# Designing an antibody Fv against a Nocardia TrmB family regulator

The target is a TrmB family transcriptional regulator from Nocardia.

Target sequence: MAFAEPEAKVLGALSTLDPSQALTARQLCRAIRLPENSIHRVLLRFSRTGLAMSTLQGPARWRCTDCGRLAITRPVYSDYVRTRP

Starting Fv, with heavy and light chains each numbered sequentially: VH: EVQLVESGGGLVQPGGSLRLSCAASGFTFSDYYMHWVRQAPGKGLEWVASIDPNNGETYYADSVKGRFTISADTSKNTAYLQMNSLRAEDTAVYYCARPSPNSYFTDTLGYWGQGTLVTVSS VL: DIQMTQSPSSLSASVGDRVTITCRASQSIGLFLAWYQQKPGKAPKLLIYSASNLESGVPSRFSGSRSGTDFTLTISSLQPEDFATYYCQQGFPVNENPITFGQGTKVEIK

Structure prediction before any mutation:
Amino acid sequence: MAFAEPEAKVLGALSTLDPSQALTARQLCRAIRLPENSIHRVLLRFSRTGLAMSTLQGPARWRCTDCGRLAITRPVYSDYVRTRP
Amino acid sequence: EVQLVESGGGLVQPGGSLRLSCAASGFTFSDYYMHWVRQAPGKGLEWVASIDPNNGETYYADSVKGRFTISADTSKNTAYLQMNSLRAEDTAVYYCARPSPNSYFTDTLGYWGQGTLVTVSS
Amino acid sequence: DIQMTQSPSSLSASVGDRVTITCRASQSIGLFLAWYQQKPGKAPKLLIYSASNLESGVPSRFSGSRSGTDFTLTISSLQPEDFATYYCQQGFPVNENPITFGQGTKVEIK
């Protein structure tokens, strides 16, 4: 399955975080140029499909799962992933 | 061709006000965050303020909060920095900057203007 | 807020030398790190974004790397046009001050 550009941007940004880090949708909006409601829709879809997960308490903070990290590392998405040593 | 041209710098007394302009061309203005970064003579770079021209969201460095206001006029492709209650430590060259098109992140400043000098002195 | 500490503050080098500049973040910033070059009287020029991605038009002798909160800019073989001041910059989106520069490293001719 291919990601639409908003999906690739969101998952790519999450995949650049260190393992202990997570971002709110508002923080993602500051980091990448997408409307906040689009970011929310993408994150909810990724939660349902197991590509991202959030904290359950307080403002939701998002990180990508191991499945999400594997999915975004395919060569077709290389422009959306920061460094790959 | 992307161009950013700052104007409005000059000499002003402490406590005075000045408005800087950043005229943009060669790109869709509302697609990119605009930033002001300053550099005091002989010193390093200091971020001042940022704006998303599409929705008007703004961010300020602590050193200028409450005194400076960033704004944007999409009909004129121009960002502004209104500087009030100016102090000697505000003396600097002020640059406007825009993100690189090679990154989808807002924080990678790929295009810069030539800068405009603001001098705050008695 | 996130502090960026560059070292050294200045260095002297000869054409052809390998030059290494480091920047340490006060906390984890992931890969939200950029490097800039600035020559006297000119605006800064973006060299590297996302810690190691080379900006378009930047020579391949420039490279960036990361180890934890330590970031490194390397010039593999210094050229005459590389004598300048270099700045790192963080852009991690969790703070009220989303952009912070290091204090700069001046690279001078030996």

All structures and outcomes here are computed predictions, and none has been tested in the laboratory.

## 1. Light F32W and light E96L

The first candidate combines light F32W in CDR-L1 with light E96L in CDR-L3, and predicted binding is essentially unchanged from the starting design, our initial reference. Light F32 rests against target A31. Tryptophan keeps that contact and also reaches target T16, touching it and forming a hydrogen bond that a phenylalanine side chain cannot make.

Light position 96 only grazes target R30, whether it holds glutamate or leucine, and light V94 loses its contact with target Q27. The gains and losses may offset each other, and neither change is kept.

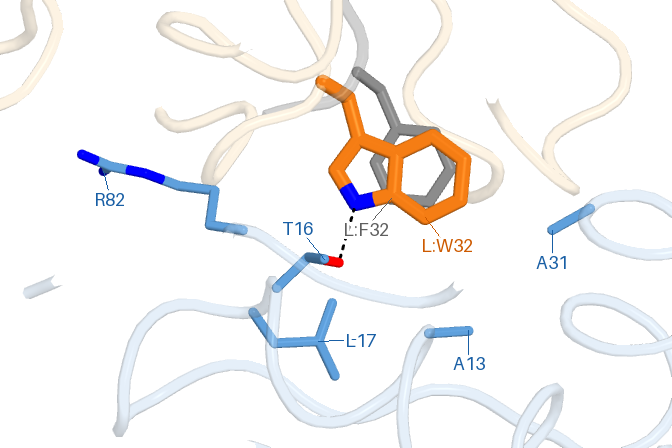
Light F32W near target T16 and A31, with the old side chain in gray, the new one in orange and target residues in blue. Only one of the repeated predictions is pictured each time, with dashes for its possible hydrogen bonds; the text follows the consensus of the predictions, so the two can differ.

## 2. Heavy Y59E

With heavy Y59E in CDR-H2, predicted binding is reduced. The tyrosine lies against target R30, and glutamate preserves that contact while adding a salt bridge, which looks attractive locally.

The contacts of CDR-L3 shift as well, however. Light P93 loses its backbone hydrogen bond to target R30, and light P93 and V94 both come away from target Q27. New hydrogen bonds run from the light V94 backbone to target R30 and from light N95 to target Q27. This rearrangement may cost more than the salt bridge supplies, and the reference stays as it is.

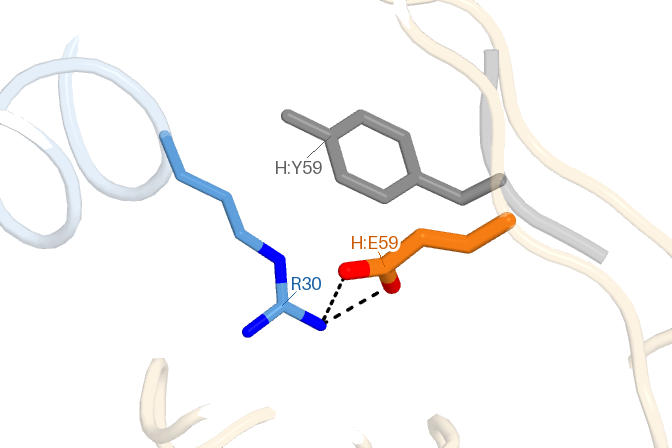
Heavy Y59E beside target R30.

## 3. Light G30S

Light G30S, in CDR-L1, has a positive predicted effect. Glycine makes only glancing contact with target T16, D18 and Q21, whereas serine sits against target L17 and forms a hydrogen bond to the backbone of target D18.

An exposed loop backbone offers polar groups that a short hydroxyl side chain can reach while adding little bulk, which probably explains the gain. This candidate becomes the reference.

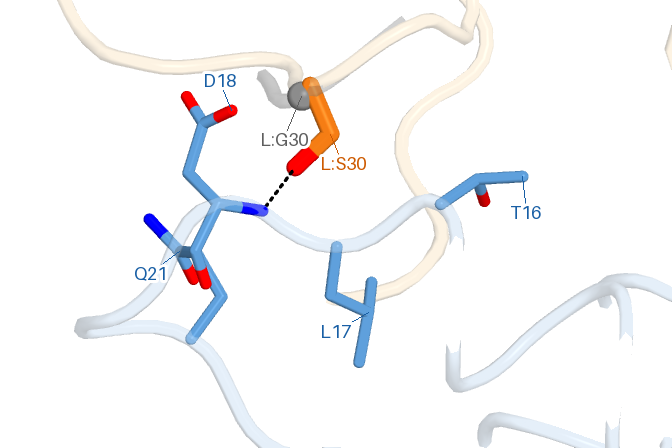
Light G30S among target T16, L17, D18 and Q21.

## 4. Heavy T106G

Heavy T106G in CDR-H3 makes the design much less likely to bind, by the model. The threonine hydroxyl forms a hydrogen bond to the backbone of target R30, its own backbone pairs with that of target A31, and the residue nestles against target I32 and R33.

Glycine holds no lasting contact with the target. Even the backbone bond goes, suggesting that the side chain helps position the loop. Elsewhere, light P93 loses contact with target Q27, and a new salt bridge from heavy D52 to target R33 does not make up the difference. Threonine stays.

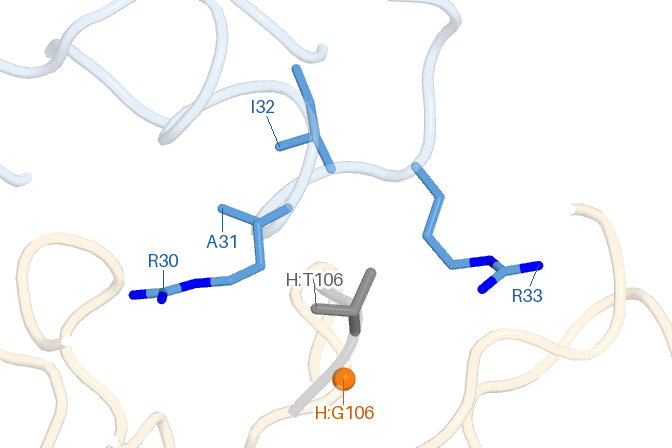
Heavy T106G next to target R30, A31, I32 and R33.

## 5. Light S30V

Predicted binding is sharply reduced by light S30V. With serine, this position touches target L17 and bonds to the backbone of target D18. With valine, the model cannot place the antibody reliably, so there are no new contacts to interpret.

Valine lacks the hydroxyl, but so does the glycine tolerated in the starting design. Its branched bulk may therefore be an additional problem so close to the target loop. The reference keeps serine.

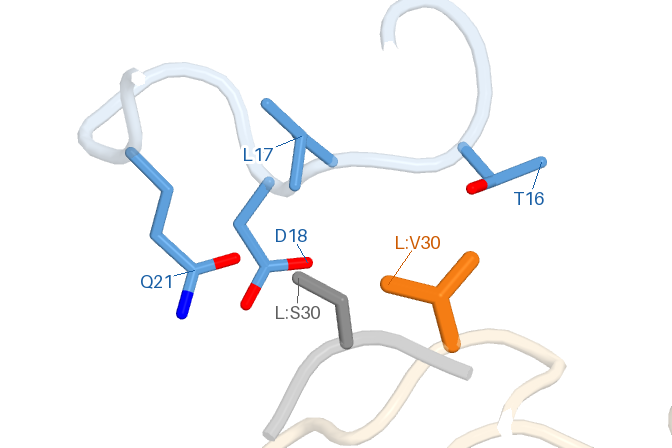
Light S30V with target T16, L17, D18 and Q21.

## 6. Heavy D31T

The change heavy D31T, in CDR-H1, leaves predicted binding about the same. Aspartate and threonine both merely brush target R33. Although aspartate is opposite in charge to arginine, it forms no salt bridge here, so there seems to be little to lose by removing its charge. The change is not carried forward.

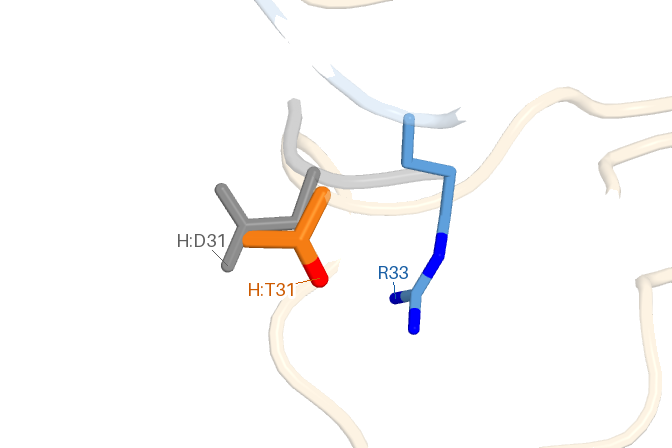
Heavy D31T near target R33.

## 7. Heavy T106F

For heavy T106F, the predicted effect is negative. Phenylalanine leans against target R30 but gives up threonine's hydrogen bonds to the backbone of target R30 and A31, along with its contacts with target I32 and R33.

Other interactions appear: target R33 gains a hydrogen bond from the heavy S30 backbone and a salt bridge with heavy D52, and heavy Y104 bonds to target E5. Even so, a nonpolar ring seems a poor substitute for a side chain that can satisfy the target's backbone carbonyls. The reference is retained.

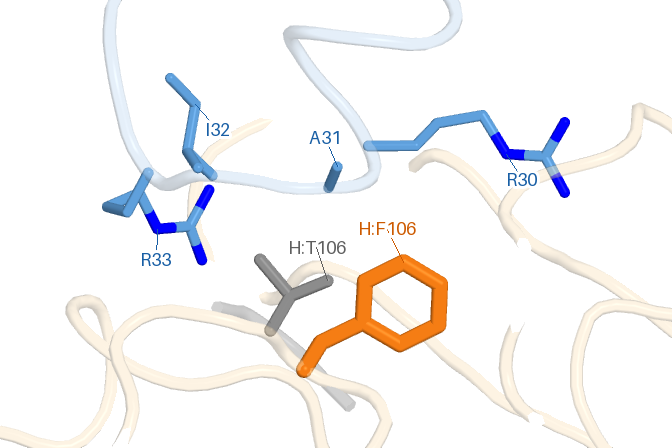
Heavy T106F alongside target R30, A31, I32 and R33.

## 8. Heavy Y59E and light P98L

When heavy Y59E is paired with light P98L in CDR-L3, predicted binding is improved. Where the tyrosine simply lies against target R30, heavy E59 keeps that contact and forms salt bridges with target R26 and R30. Light P98 scarcely reaches target R30, but leucine settles against it. Heavy T106 also gains close contact with target A31.

Arginine has a charged tip on a hydrocarbon stem, so an acid and a leucine can complement it together. Heavy Y59E alone is unfavorable in candidate 2, which suggests that its value depends on its surroundings. Light P98L is not tested alone, however, and the reference now also includes light G30S, so neither new change can take the credit. Both enter the new reference.

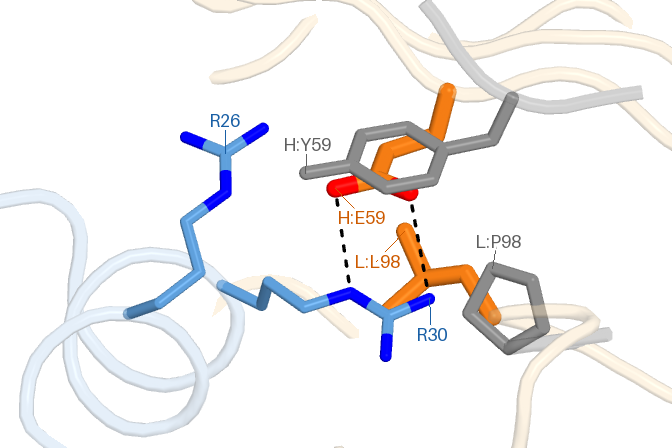
Heavy Y59E and light P98L with target R26 and R30.

## 9. Heavy Y32D

Heavy Y32D in CDR-H1 has a roughly neutral predicted effect. The tyrosine hardly meets target R33, while aspartate forms a salt bridge with it. Target R33 also gains contact with heavy P99 and hydrogen bonds from the backbones of heavy S100 and S103.

In exchange, the heavy D31 backbone loses its bond to target R33, and light L31 and S50 lose contact with target R82. The interface appears to trade one set of interactions for another of similar worth, and the change is set aside.

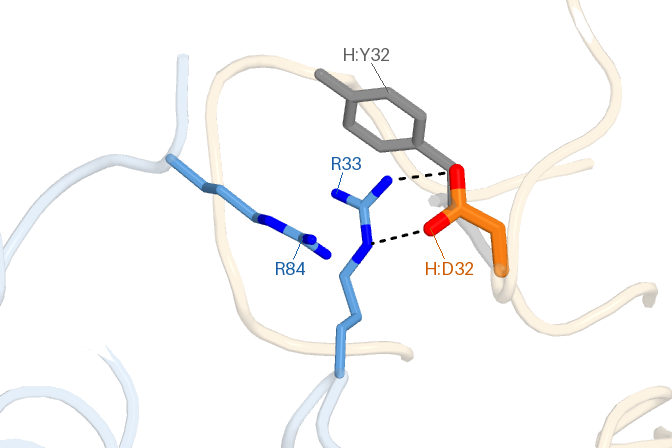
Heavy Y32D with target R33 and R84.

## 10. Light L33R

With light L33R, at the end of CDR-L1, the model finds the design far less likely to bind. The leucine has no stable contact with the target, and the arginine variant yields no dependable bound arrangement, so contacts do not explain the result.

This position usually points into the core of an antibody's light variable domain. Burying a long, charged side chain there could distort the loop that presents light S30 and L31. Leucine is kept.

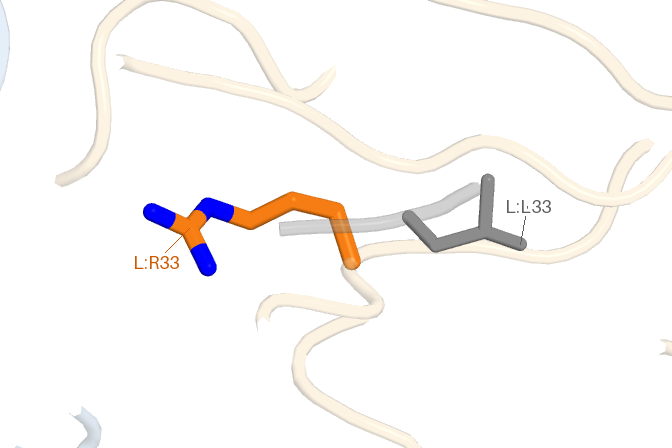
Light L33R, with no target residue close enough to be drawn.

## 11. Heavy D107T

Predicted binding improves with heavy D107T in CDR-H3. Neither residue makes a persistent contact with the target, and the only difference elsewhere is that light F92 stops touching target L17. The contacts therefore offer no explanation.

Replacing a charge immediately after heavy T106 might favor the loop's bound shape, but that is conjecture. This candidate becomes the reference.

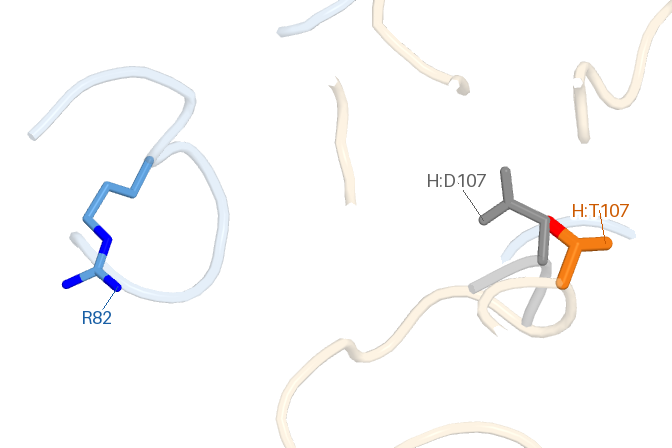
Heavy D107T shown with target R82.

## 12. Light N53E

Light N53E in CDR-L2 leaves the design about as likely to bind, by the model. Asparagine skims target R82 and R84. Glutamate lies more closely against target R82 but forms no salt bridge, while light L31 loses contact with target T16.

These arginines sit in a loop near the end of the target chain, where mobility and water exposure may limit the value of a nearby acid. The change is not adopted.

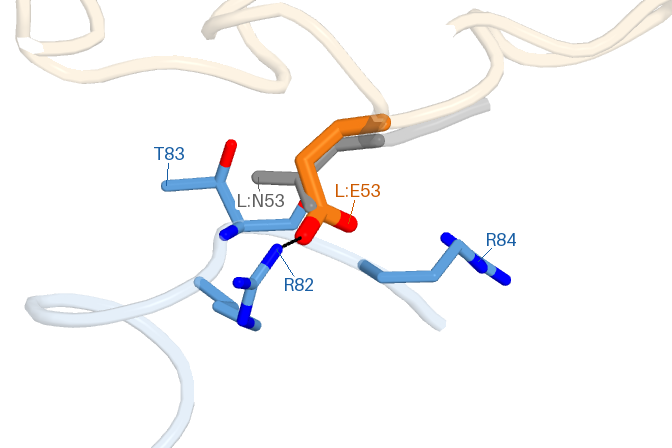
Light N53E near target R82, T83 and R84.

## 13. Light S30G and light L31K

Together, light S30G and light L31K have a strongly negative predicted effect. Returning to glycine removes the contact with target L17 and the hydrogen bond to the backbone of target D18, leaving only faint contacts. Lysine replaces leucine's packing against target T16 with a hydrogen bond between their backbones, and the light S28 backbone gains a bond to target Q21.

Candidate 3 suggests that losing serine accounts for some of the decline, but the share due to lysine cannot be separated out. Both changes are discarded.

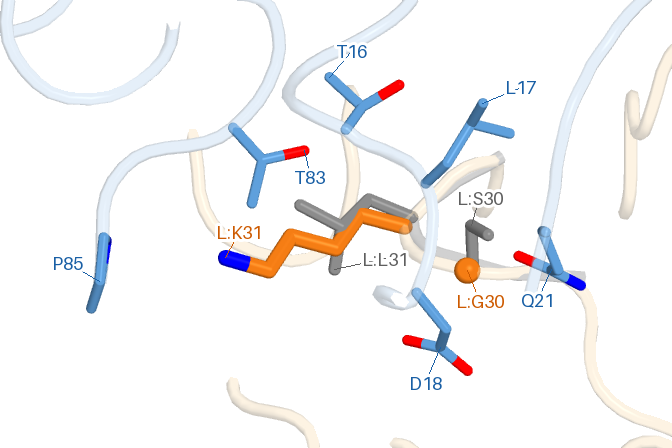
Light S30G and L31K with target residues including T16, L17, D18 and Q21.

## 14. Light P93F

Light P93F in CDR-L3 greatly reduces predicted binding. Proline fits against target L23, Q27 and A31, and its backbone forms a hydrogen bond to target R30. With phenylalanine, the model settles on no trustworthy complex.

Proline is compact and restricts the backbone, so a large aromatic replacement could both crowd the target helix and alter the loop's shape. The reference keeps proline.

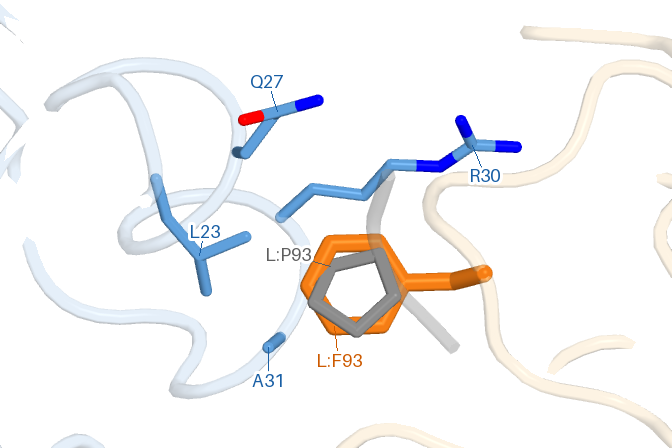
Light P93F with target L23, Q27, R30 and A31.

## 15. Heavy T106R

After heavy T106R, predicted binding is about unchanged. Arginine preserves threonine's backbone pairing with target A31 and its packing against target A31, I32 and R33. In place of the bond to the backbone of target R30, it bonds to the backbones of target C29, I32 and L34. Heavy Y104 also gains a backbone pairing with target R33.

Carbonyl groups at the end of a helix often need hydrogen bond donors. Threonine and arginine side chains can supply them, while glycine and phenylalanine cannot, which plausibly explains the pattern at this position. With no clear advantage for arginine, threonine stays.

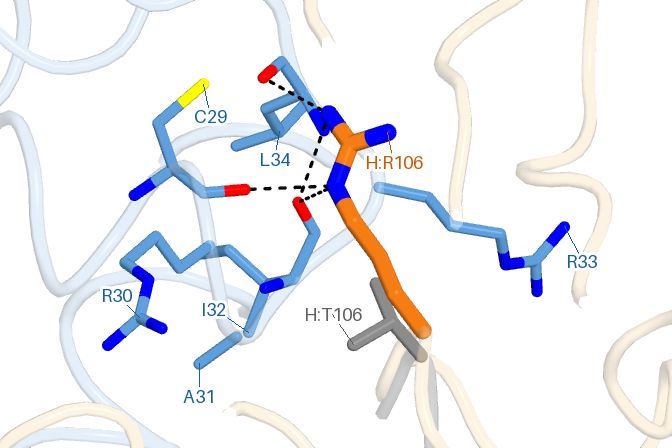
Heavy T106R beside target residues C29 through L34.

## The final design

The best design is candidate 11, which carries light G30S, light P98L, heavy Y59E and heavy D107T. Its predicted binding is greatly improved over the start, and the model is confident in its interface.

Final sequences: VH: EVQLVESGGGLVQPGGSLRLSCAASGFTFSDYYMHWVRQAPGKGLEWVASIDPNNGETEYADSVKGRFTISADTSKNTAYLQMNSLRAEDTAVYYCARPSPNSYFTTTLGYWGQGTLVTVSS VL: DIQMTQSPSSLSASVGDRVTITCRASQSISLFLAWYQQKPGKAPKLLIYSASNLESGVPSRFSGSRSGTDFTLTISSLQPEDFATYYCQQGFPVNENLITFGQGTKVEIK

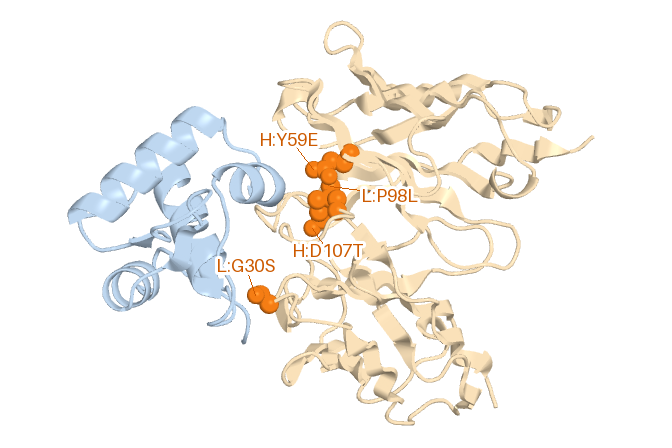
The whole final complex, with the target in pale blue, the binder in pale orange and side chains that differ from the start as orange spheres.

## What this target wants from a binder

The predictions favor a binder that grips the target from R26 to R33. At heavy position 106, they prefer a side chain that donates hydrogen bonds to the target backbone, either threonine or arginine. Beside it, the aromatic heavy Y104 and F105 together cover target K9, A13, I32 and Y80, although no candidate tests alternatives there.

Acidic side chains meet the target's arginines: heavy E57 pairs with target R26, heavy E59 with target R30 and heavy D52 with target R33. Heavy E59 is favored in the company of the hydrophobic light L98, but not as a lone change to the starting design. Extra acids at heavy position 32 or light position 53 bring no clear predicted gain.

On the light chain, the model favors a close fit by small residues, with light P93 against target L23, Q27 and A31, and light S30 bonding to the backbone of target D18. Light S28 and R66 also engage that aspartate. Away from direct contact, it prefers threonine to aspartate at heavy position 107 and leucine to arginine at light position 33.

The predictions argue against a bulky ring at light position 93, valine or glycine at light position 30, glycine or phenylalanine at heavy position 106, and a charge at the probably buried light position 33.